The target is a PemK-like, MazF-like toxin of a type II toxin-antitoxin system from Alphaproteobacteria. Its site combines strand residues with a hydrophobic helix face and the stretch of chain that follows the helix.

Target sequence: MAADVWRYPYLWHCQHGDGDTEGRKARPVAFVAVLPGKAEGTNLFILAITSPQPGRDRVAVGVPEIERRGAGLDAIPLWIIVDEYNHDILESSAYFEPGARIGAFSPSFHKKVMSAFMATVRAGQSKAIPRAD

The binder is a 123-residue nanobody, which starts as: EVQLVESGGGLVQPGGSLRLSCAASGFVSNALSNIGWVRRAPGKGEELVAYIHAILGVTWYADSVKGRFTISADISKNTAYLQMNSLRVEDTAVYYCARDLNIRGDGFSADYWGQGTLVTVSS

Backbone model:
Amino acid sequence: MAADVWRYPYLWHCQHGDGDTEGRKARPVAFVAVLPGKAEGTNLFILAITSPQPGRDRVAVGVPEIERRGAGLDAIPLWIIVDEYNHDILESSAYFEPGARIGAFSPSFHKKVMSAFMATVRAGQSKAIPRAD
Amino acid sequence: EVQLVESGGGLVQPGGSLRLSCAASGFVSNALSNIGWVRRAPGKGEELVAYIHAILGVTWYADSVKGRFTISADISKNTAYLQMNSLRVEDTAVYYCARDLNIRGDGFSADYWGQGTLVTVSS
């Protein structure tokens, strides 16, 4: 579950600020953290995977070729955006469809992504987009 | 309706303590947002004091309050707390609770704000 790659209708922070609540078409995403909650269920911290190189004001991790292949992603340069995330609850989510799982990253690469993500959280630079309605 | 309601402000002597509370309501997922405290002293701009991300286990403090203030959260009560010890005259300010904090360069923003609670430290 952690390190998983799925197709998911990710909602960008700028879209959420404009009042959009449903997100666009499904895109590849990474589960950076999967944390059990108490009454609310399993918390998913979901990061966008994107093909355009992010601007210099974004924090991102490049996906190595071996990781792209191992996770079943397209053979193009890919980046994981780590300065924002969608938060969802696994058990109550309206956004997961059957067969949407693509693959997973290696444990070592997942550690790198988690470290970069947590650095943005510690610096107060991680924008949360709630999807758990 | 989304609301943040602060309490616990008041008058205290230097070296004293206060505990501020921020009760959050109307949020769909109260456990996940960065919740923090911003203060505004008379004639000064806003200063980010502290924030917490309770689920991810992250806290942050401004250098001016490190070692004296402690931020915490009770997820089950949707409430954040700021324990302020060893208070100084320069801590006098209106303290605002803020949610969905984002720090950028030399500034910060938040999507939701409380009404503020006054803390006066008089010598």

Residues are numbered sequentially along each chain, not by an antibody scheme. All structures and outcomes here are computed predictions, not measurements.

At the start, the binder's CDR2 residues His53, Ile55, Leu56 and Val58 cover a patch formed by target Phe45, Phe117, Met118, Val121 and Arg122. Binder His53 and the backbone of Leu32 in CDR1 hydrogen-bond to target Tyr85, while binder Tyr51 bonds to the backbone at the end of the target helix. In CDR3, Ile103 pairs backbone to backbone with target Gly124. Each trial changes the running best, initially this design.

Is Leu101Ala positive, negative or null for affinity? Strongly negative, the prediction says. Binder Leu101 in CDR3 only grazes target Gly124, yet with alanine the binder cannot be placed reliably. So slight a contact does not explain the loss; the leucine may instead support the shape of its own loop.

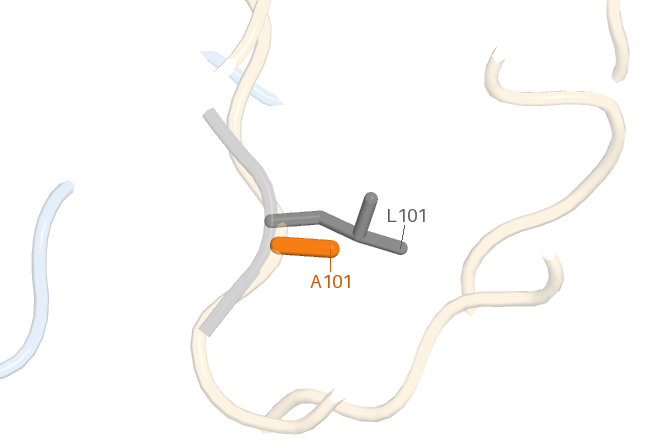
Leu101Ala, with the old side chain gray and the new one orange; target residues, blue in close-ups, are too distant to be drawn here. In every panel, a dashed line is a polar contact in that particular model; the text goes by what most predictions agree on, which may be fewer bonds.

Does the His53Ala, Leu56Met variant show enhanced affinity over the running best? No, predicted affinity is greatly diminished. Binder His53 bonds to target Tyr85 and lies against Phe45 and Val121, while binder Leu56 nestles among target Phe45, Phe117, Met118 and Val121. The variant has no dependable pose. Alanine removes a hydrogen-bonding ring, and flexible methionine may fill the patch less neatly, but their effects cannot be separated.

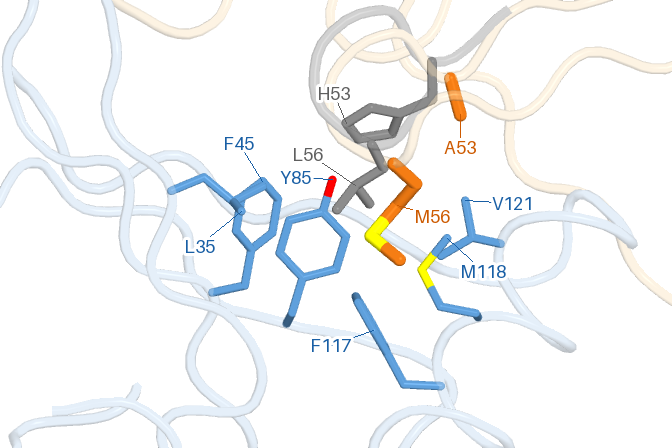
His53Ala and Leu56Met laid onto the earlier pose, with target Leu35, Phe45, Tyr85, Phe117, Met118 and Val121.

Do Val58Phe and Ile103Pro render the binder less effective at binding the target? Yes, it is predicted to be far less effective. Binder Val58 rests on target Val121 and Arg122, and binder Ile103 pairs with target Gly124; after the changes, no clear binding arrangement emerges. Phenylalanine may crowd the helix, while proline restricts the backbone and lacks an amide hydrogen to donate. Either could be responsible.

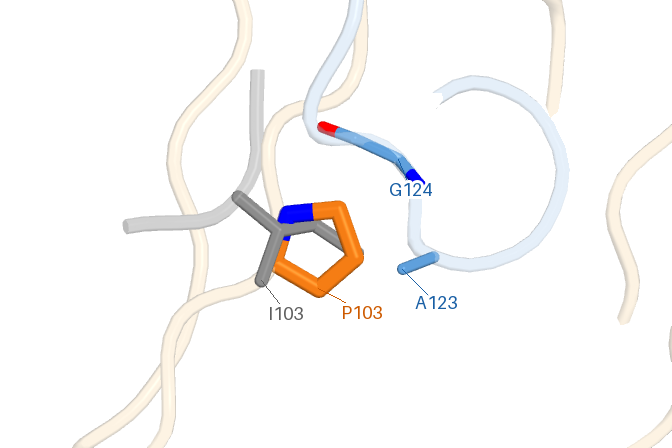
Ile103Pro beside target Ala123 and Gly124.

Does the Leu32Asn, Ile103Trp variant bind the target more tightly than the running best? No; modelled binding is weaker. Binder Leu32 leans on target His87 and binder Ile103 on target Gly124, but the variant's placement is too uncertain to assign new contacts. Asparagine offers less nonpolar surface, and tryptophan may be too bulky so near the target backbone, though neither change is tested alone.

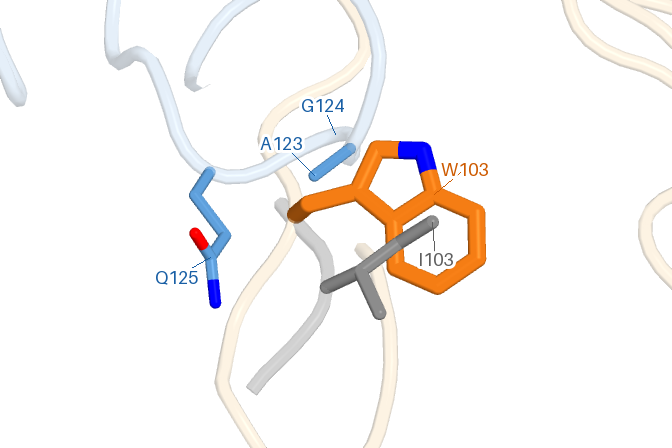
Ile103Trp beside target Ala123, Gly124 and Gln125.

How does Val58Phe alone rate for affinity: positive, negative or null? Strongly negative, by prediction. Binder Val58 sits against target Val121 and Arg122, and phenylalanine here is enough to leave the complex without a reliable pose. The helix surface probably leaves too little room for an aromatic ring. This change could account for the earlier loss with Ile103Pro, although that does not clear the proline.

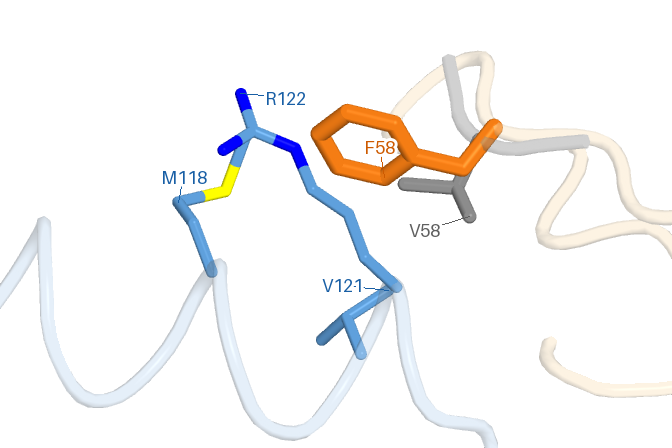
Val58Phe with target Met118, Val121 and Arg122.

Does the Asn102Leu variant show enhanced affinity over the running best? Yes, predicted affinity is enhanced. Binder Asn102 in CDR3 only brushes target Gly124, Gln125 and Lys127, whereas leucine settles against Gln125. Elsewhere, binder Asp111 gains a salt bridge with target Lys127, and binder Val28 reaches target Ala132. Leucine plausibly suits the carbon stem of the glutamine, since even polar residues offer nonpolar surface. Asn102Leu is carried forward in the new running best.

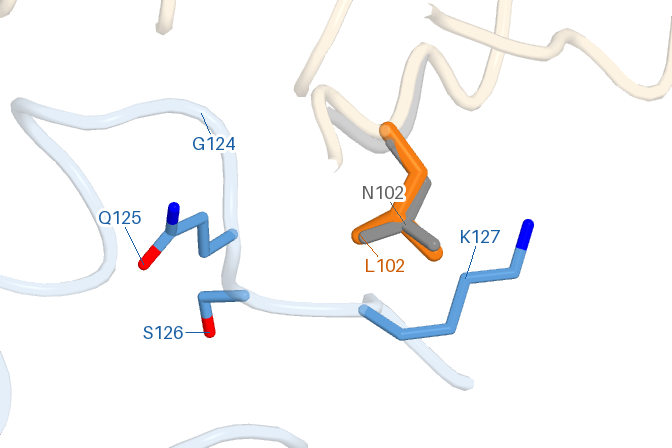
Asn102Leu alongside target Gly124, Gln125, Ser126 and Lys127.

Does Leu102Gln make the binder less effective at binding the target? Yes, less effective in the prediction. Glutamine keeps the leucine's contact with target Gln125 and adds Lys127. Binder Asn34 also gains a hydrogen bond to the backbone of target Ser126, and the backbone of binder Asp100 bonds to target Lys127. The added contacts do not account for a loss, but polar groups must shed water to pair up, and these may not repay that cost.

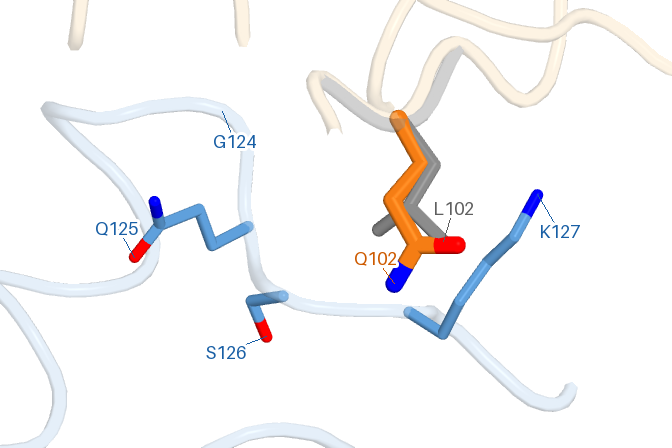
Leu102Gln alongside target Gly124, Gln125, Ser126 and Lys127.

With Val28Thr and Leu102Gly, does the binder hold the target more tightly than the running best? No; binding is expected to be weaker. Binder Val28 in CDR1 touches target Ala132 and Asp133, and threonine adds hydrogen bonds to their backbone. Binder Gly102, however, gives up the packing against target Gln125, binder Ile103 loses its packing against target Gly124, and binder Arg104 comes near the like charge of target Lys127. A loosened CDR3 is a plausible cause, although the threonine may contribute.

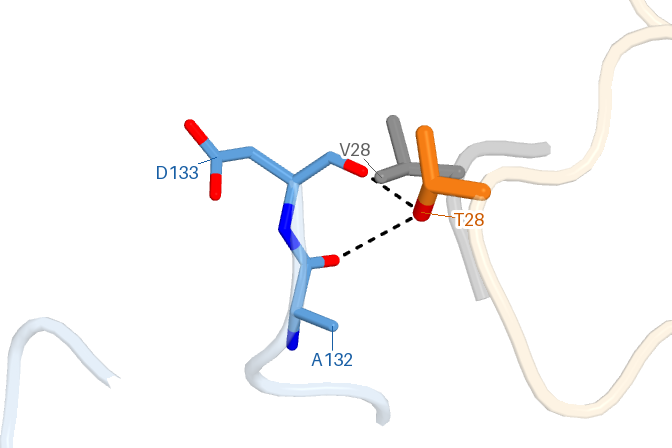
Val28Thr next to target Ala132 and Asp133.

Is Leu102His positive, negative or null for affinity? Negative, as computed. Histidine lies against target Lys127 instead of Gln125. The salt bridge from binder Asp111 to target Lys127 disappears, as does the contact of binder Val28 with target Ala132. Asparagine, glutamine and histidine all trail leucine here, suggesting that this pose prefers an aliphatic side chain at binder position 102.

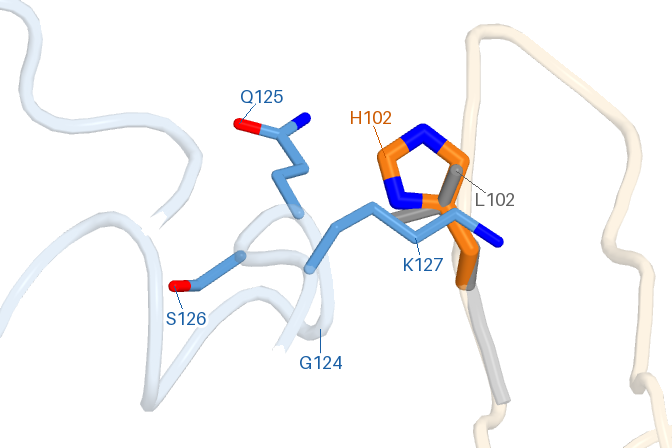
Leu102His alongside target Gly124, Gln125, Ser126 and Lys127.

Does the Ile103Ser variant show higher affinity than the running best? No, its predicted affinity is much lower. Serine keeps both the backbone hydrogen bond and the packing that isoleucine has with target Gly124, so the contacts leave the result unexplained. Perhaps so short a side chain gives CDR3 too little support.

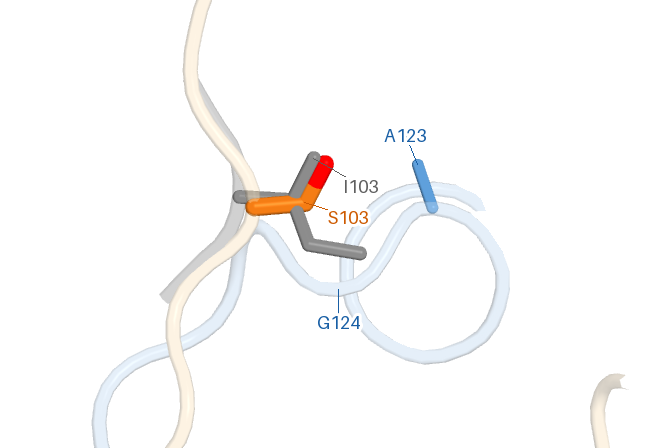
Ile103Ser beside target Ala123 and Gly124.

Do Val28Ser and Asn34Asp render the binder less effective? Yes, far less effective as modelled. Both lie in CDR1, where Val28 meets target Ala132 and Asp133, and Asn34 skims target Tyr85, Ser126 and Ala128. The variant finds no convincing position on the target. Serine sacrifices nonpolar surface, and aspartate may bring a charge where nothing balances it; the trial cannot tell which matters more.

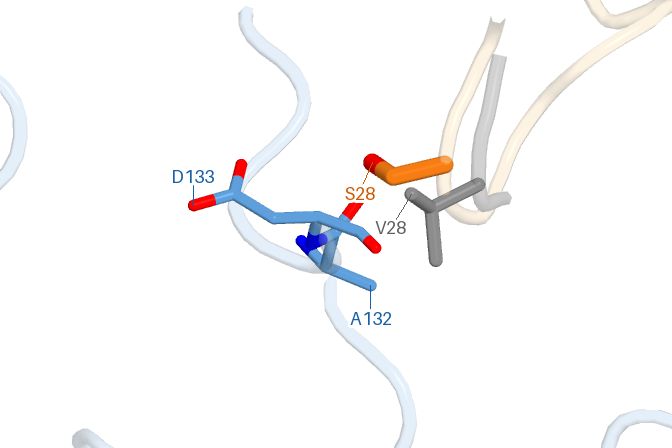
Val28Ser laid onto the earlier pose, next to target Ala132 and Asp133.

Does the Ser29Asp variant bind more tightly than the running best? No; predicted binding is weaker. Binder Ser29 in CDR1 has only a glancing contact with target His87. Aspartate rests on target Pro130, while binder Val28 loses target Ala132. A proline ring offers a carboxylate no hydrogen bond or countercharge, which may make this a poor exchange.

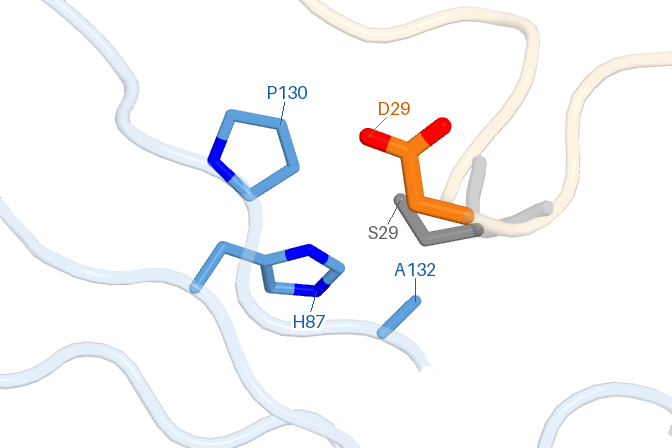
Ser29Asp with target His87, Pro130 and Ala132.

Taken together, are Asn34Phe and Leu101Glu positive, negative or null for affinity? The prediction is strongly negative. Binder Asn34 lightly touches target Tyr85, Ser126 and Ala128, and binder Leu101 hardly reaches target Gly124, yet replacing them leaves no trustworthy pose. Neither change is isolated, but the result agrees with Leu101Ala in suggesting that residues with little target contact can help organize the binding loops.

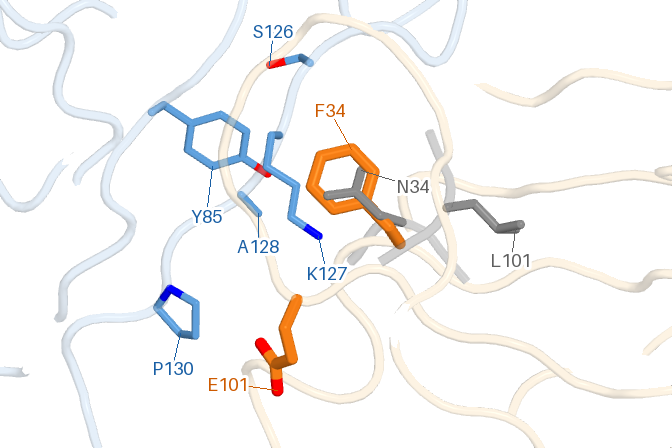
Asn34Phe and Leu101Glu laid onto the earlier pose, with target Tyr85, Ser126, Lys127, Ala128 and Pro130.

Does the Ser29Leu, Ile103Gln variant show enhanced affinity over the running best? Yes, predicted affinity is greatly enhanced. The pose shifts: where binder Ile103 pairs with target Gly124, Gln103 hydrogen-bonds to target His13 through both backbone and side chain, and also to the backbone of target Ala128. Binder Leu29 has no lasting target contact, whereas the serine grazes target His87. Nearby, binder Ala31 now fits against target Phe45 and His87 and bonds through its backbone to Tyr85. Binder Val28 leaves target Ala132 and Asp133, and binder Leu102 leaves target Gln125.

Glutamine's reach and its amide, which both donates and accepts hydrogen bonds, plausibly allow what the shorter serine at position 103 does not. Binder Leu29 may help by reshaping CDR1, so the credit belongs to the pair. Both changes join the running best.

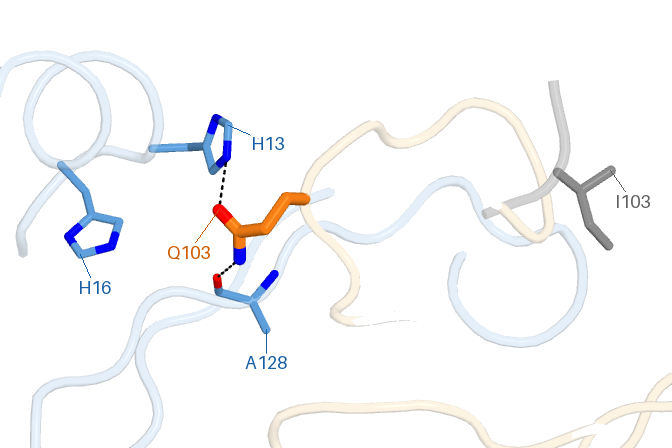
Ile103Gln, with the old binder laid onto the new pose, near target His13, His16 and Ala128.

Do Ile55Pro and Gly107Lys make the binder less effective at binding the target? Yes, it is expected to be far less effective. Binder Ile55 covers target Leu35, Asn43 and Phe45, while proline scarcely reaches Leu35. Binder Gly107 in CDR3 pairs with the backbone of target Gly124, while lysine holds no steady contact. The pose moves, costing binder Leu32, Val58 and Leu102 their respective packing with target His87, packing with Met118 and backbone bond with Ala128. Lost hydrophobic cover and lost glycine flexibility are both plausible causes.

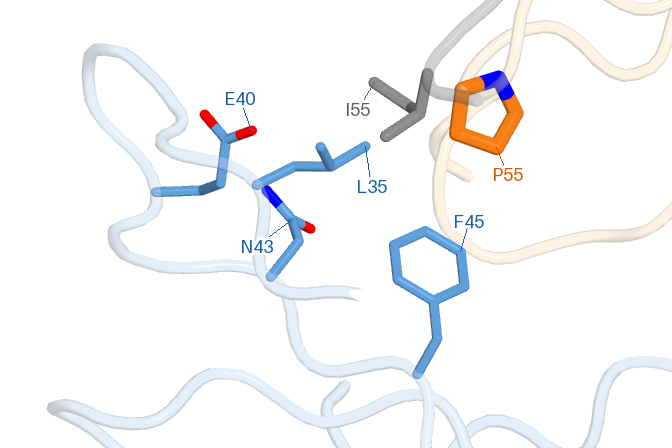
Ile55Pro with target Leu35, Glu40, Asn43 and Phe45.

Does the Val58Met variant bind the target more tightly than the running best? No; computed binding is weaker. Methionine meets the same target residues as valine, namely Met118, Val121 and Arg122, but binder Asp106 loses its backbone hydrogen bond with target Gly124. Together with Val58Phe, this suggests that a larger side chain here disturbs how the binder sits on the helix.

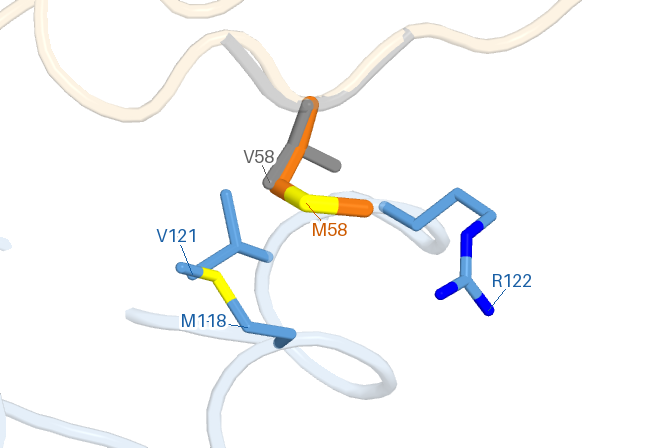
Val58Met with target Met118, Val121 and Arg122.

How do Leu32Ser and His53Gln rate for affinity: positive, negative or null? Negative, by prediction. Binder Ser32 keeps the leucine's contacts with target His87 and Pro130 and adds a hydrogen bond to His87. Binder Gln53, however, only brushes target Tyr85 and Val121, losing the histidine's bond to Tyr85 and its packing with Phe45 and Val121. Despite some new packing elsewhere, binder Leu102 and Gln103 lose their backbone bonds to target Ala128 and His13, respectively. The missing ring is a likely contributor, though the two changes are not separated.

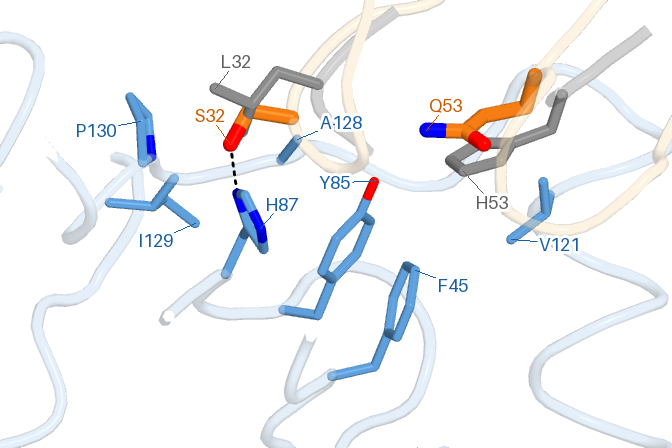
Leu32Ser and His53Gln among target residues including Phe45, Tyr85, His87, Val121 and Pro130.

The best design overall carries Ser29Leu, Asn102Leu and Ile103Gln. It is predicted to bind far better than the start, and its interface is modelled with confidence.

Its sequence is: EVQLVESGGGLVQPGGSLRLSCAASGFVLNALSNIGWVRRAPGKGEELVAYIHAILGVTWYADSVKGRFTISADISKNTAYLQMNSLRVEDTAVYYCARDLLQRGDGFSADYWGQGTLVTVSS

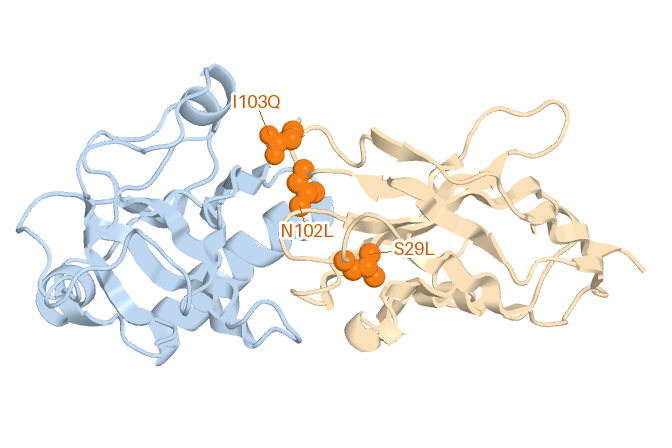
The whole final complex, with the target pale blue, the binder pale orange and the side chains that differ from the start as orange spheres.

Against this target, the predictions favor a closely fitted, largely hydrophobic CDR2. Binder Ile55 and Leu56 supply branched aliphatic side chains around target Phe45, and compact Val58 fits the target helix. Binder His53 supplies a ring that both packs and hydrogen-bonds to target Tyr85, and binder Tyr51 bonds to the backbone of target Arg122. In CDR1, small Ala31 and nonpolar Leu32 cover target His87.

In CDR3, the predictions favor leucine at 102 and, in company with Leu29, glutamine at 103, which reaches target His13 and Ala128. Much of this loop's grip comes from its backbone, with binder Leu102 bonded to target Ala128 and binder Asp106 and Gly107 to target Gly124, so its shape probably matters as much as its side chains.

The changes to avoid in the binder are extra bulk at 58, trimming Leu101, polar residues at 102, serine at 103 and aspartate at 29. Replacing His53 or putting proline in the contact loops also looks unfavorable, though that evidence comes only from paired changes. New hydrogen bonds alone are no assurance of better predicted binding, especially when existing packing or backbone pairing is lost with them.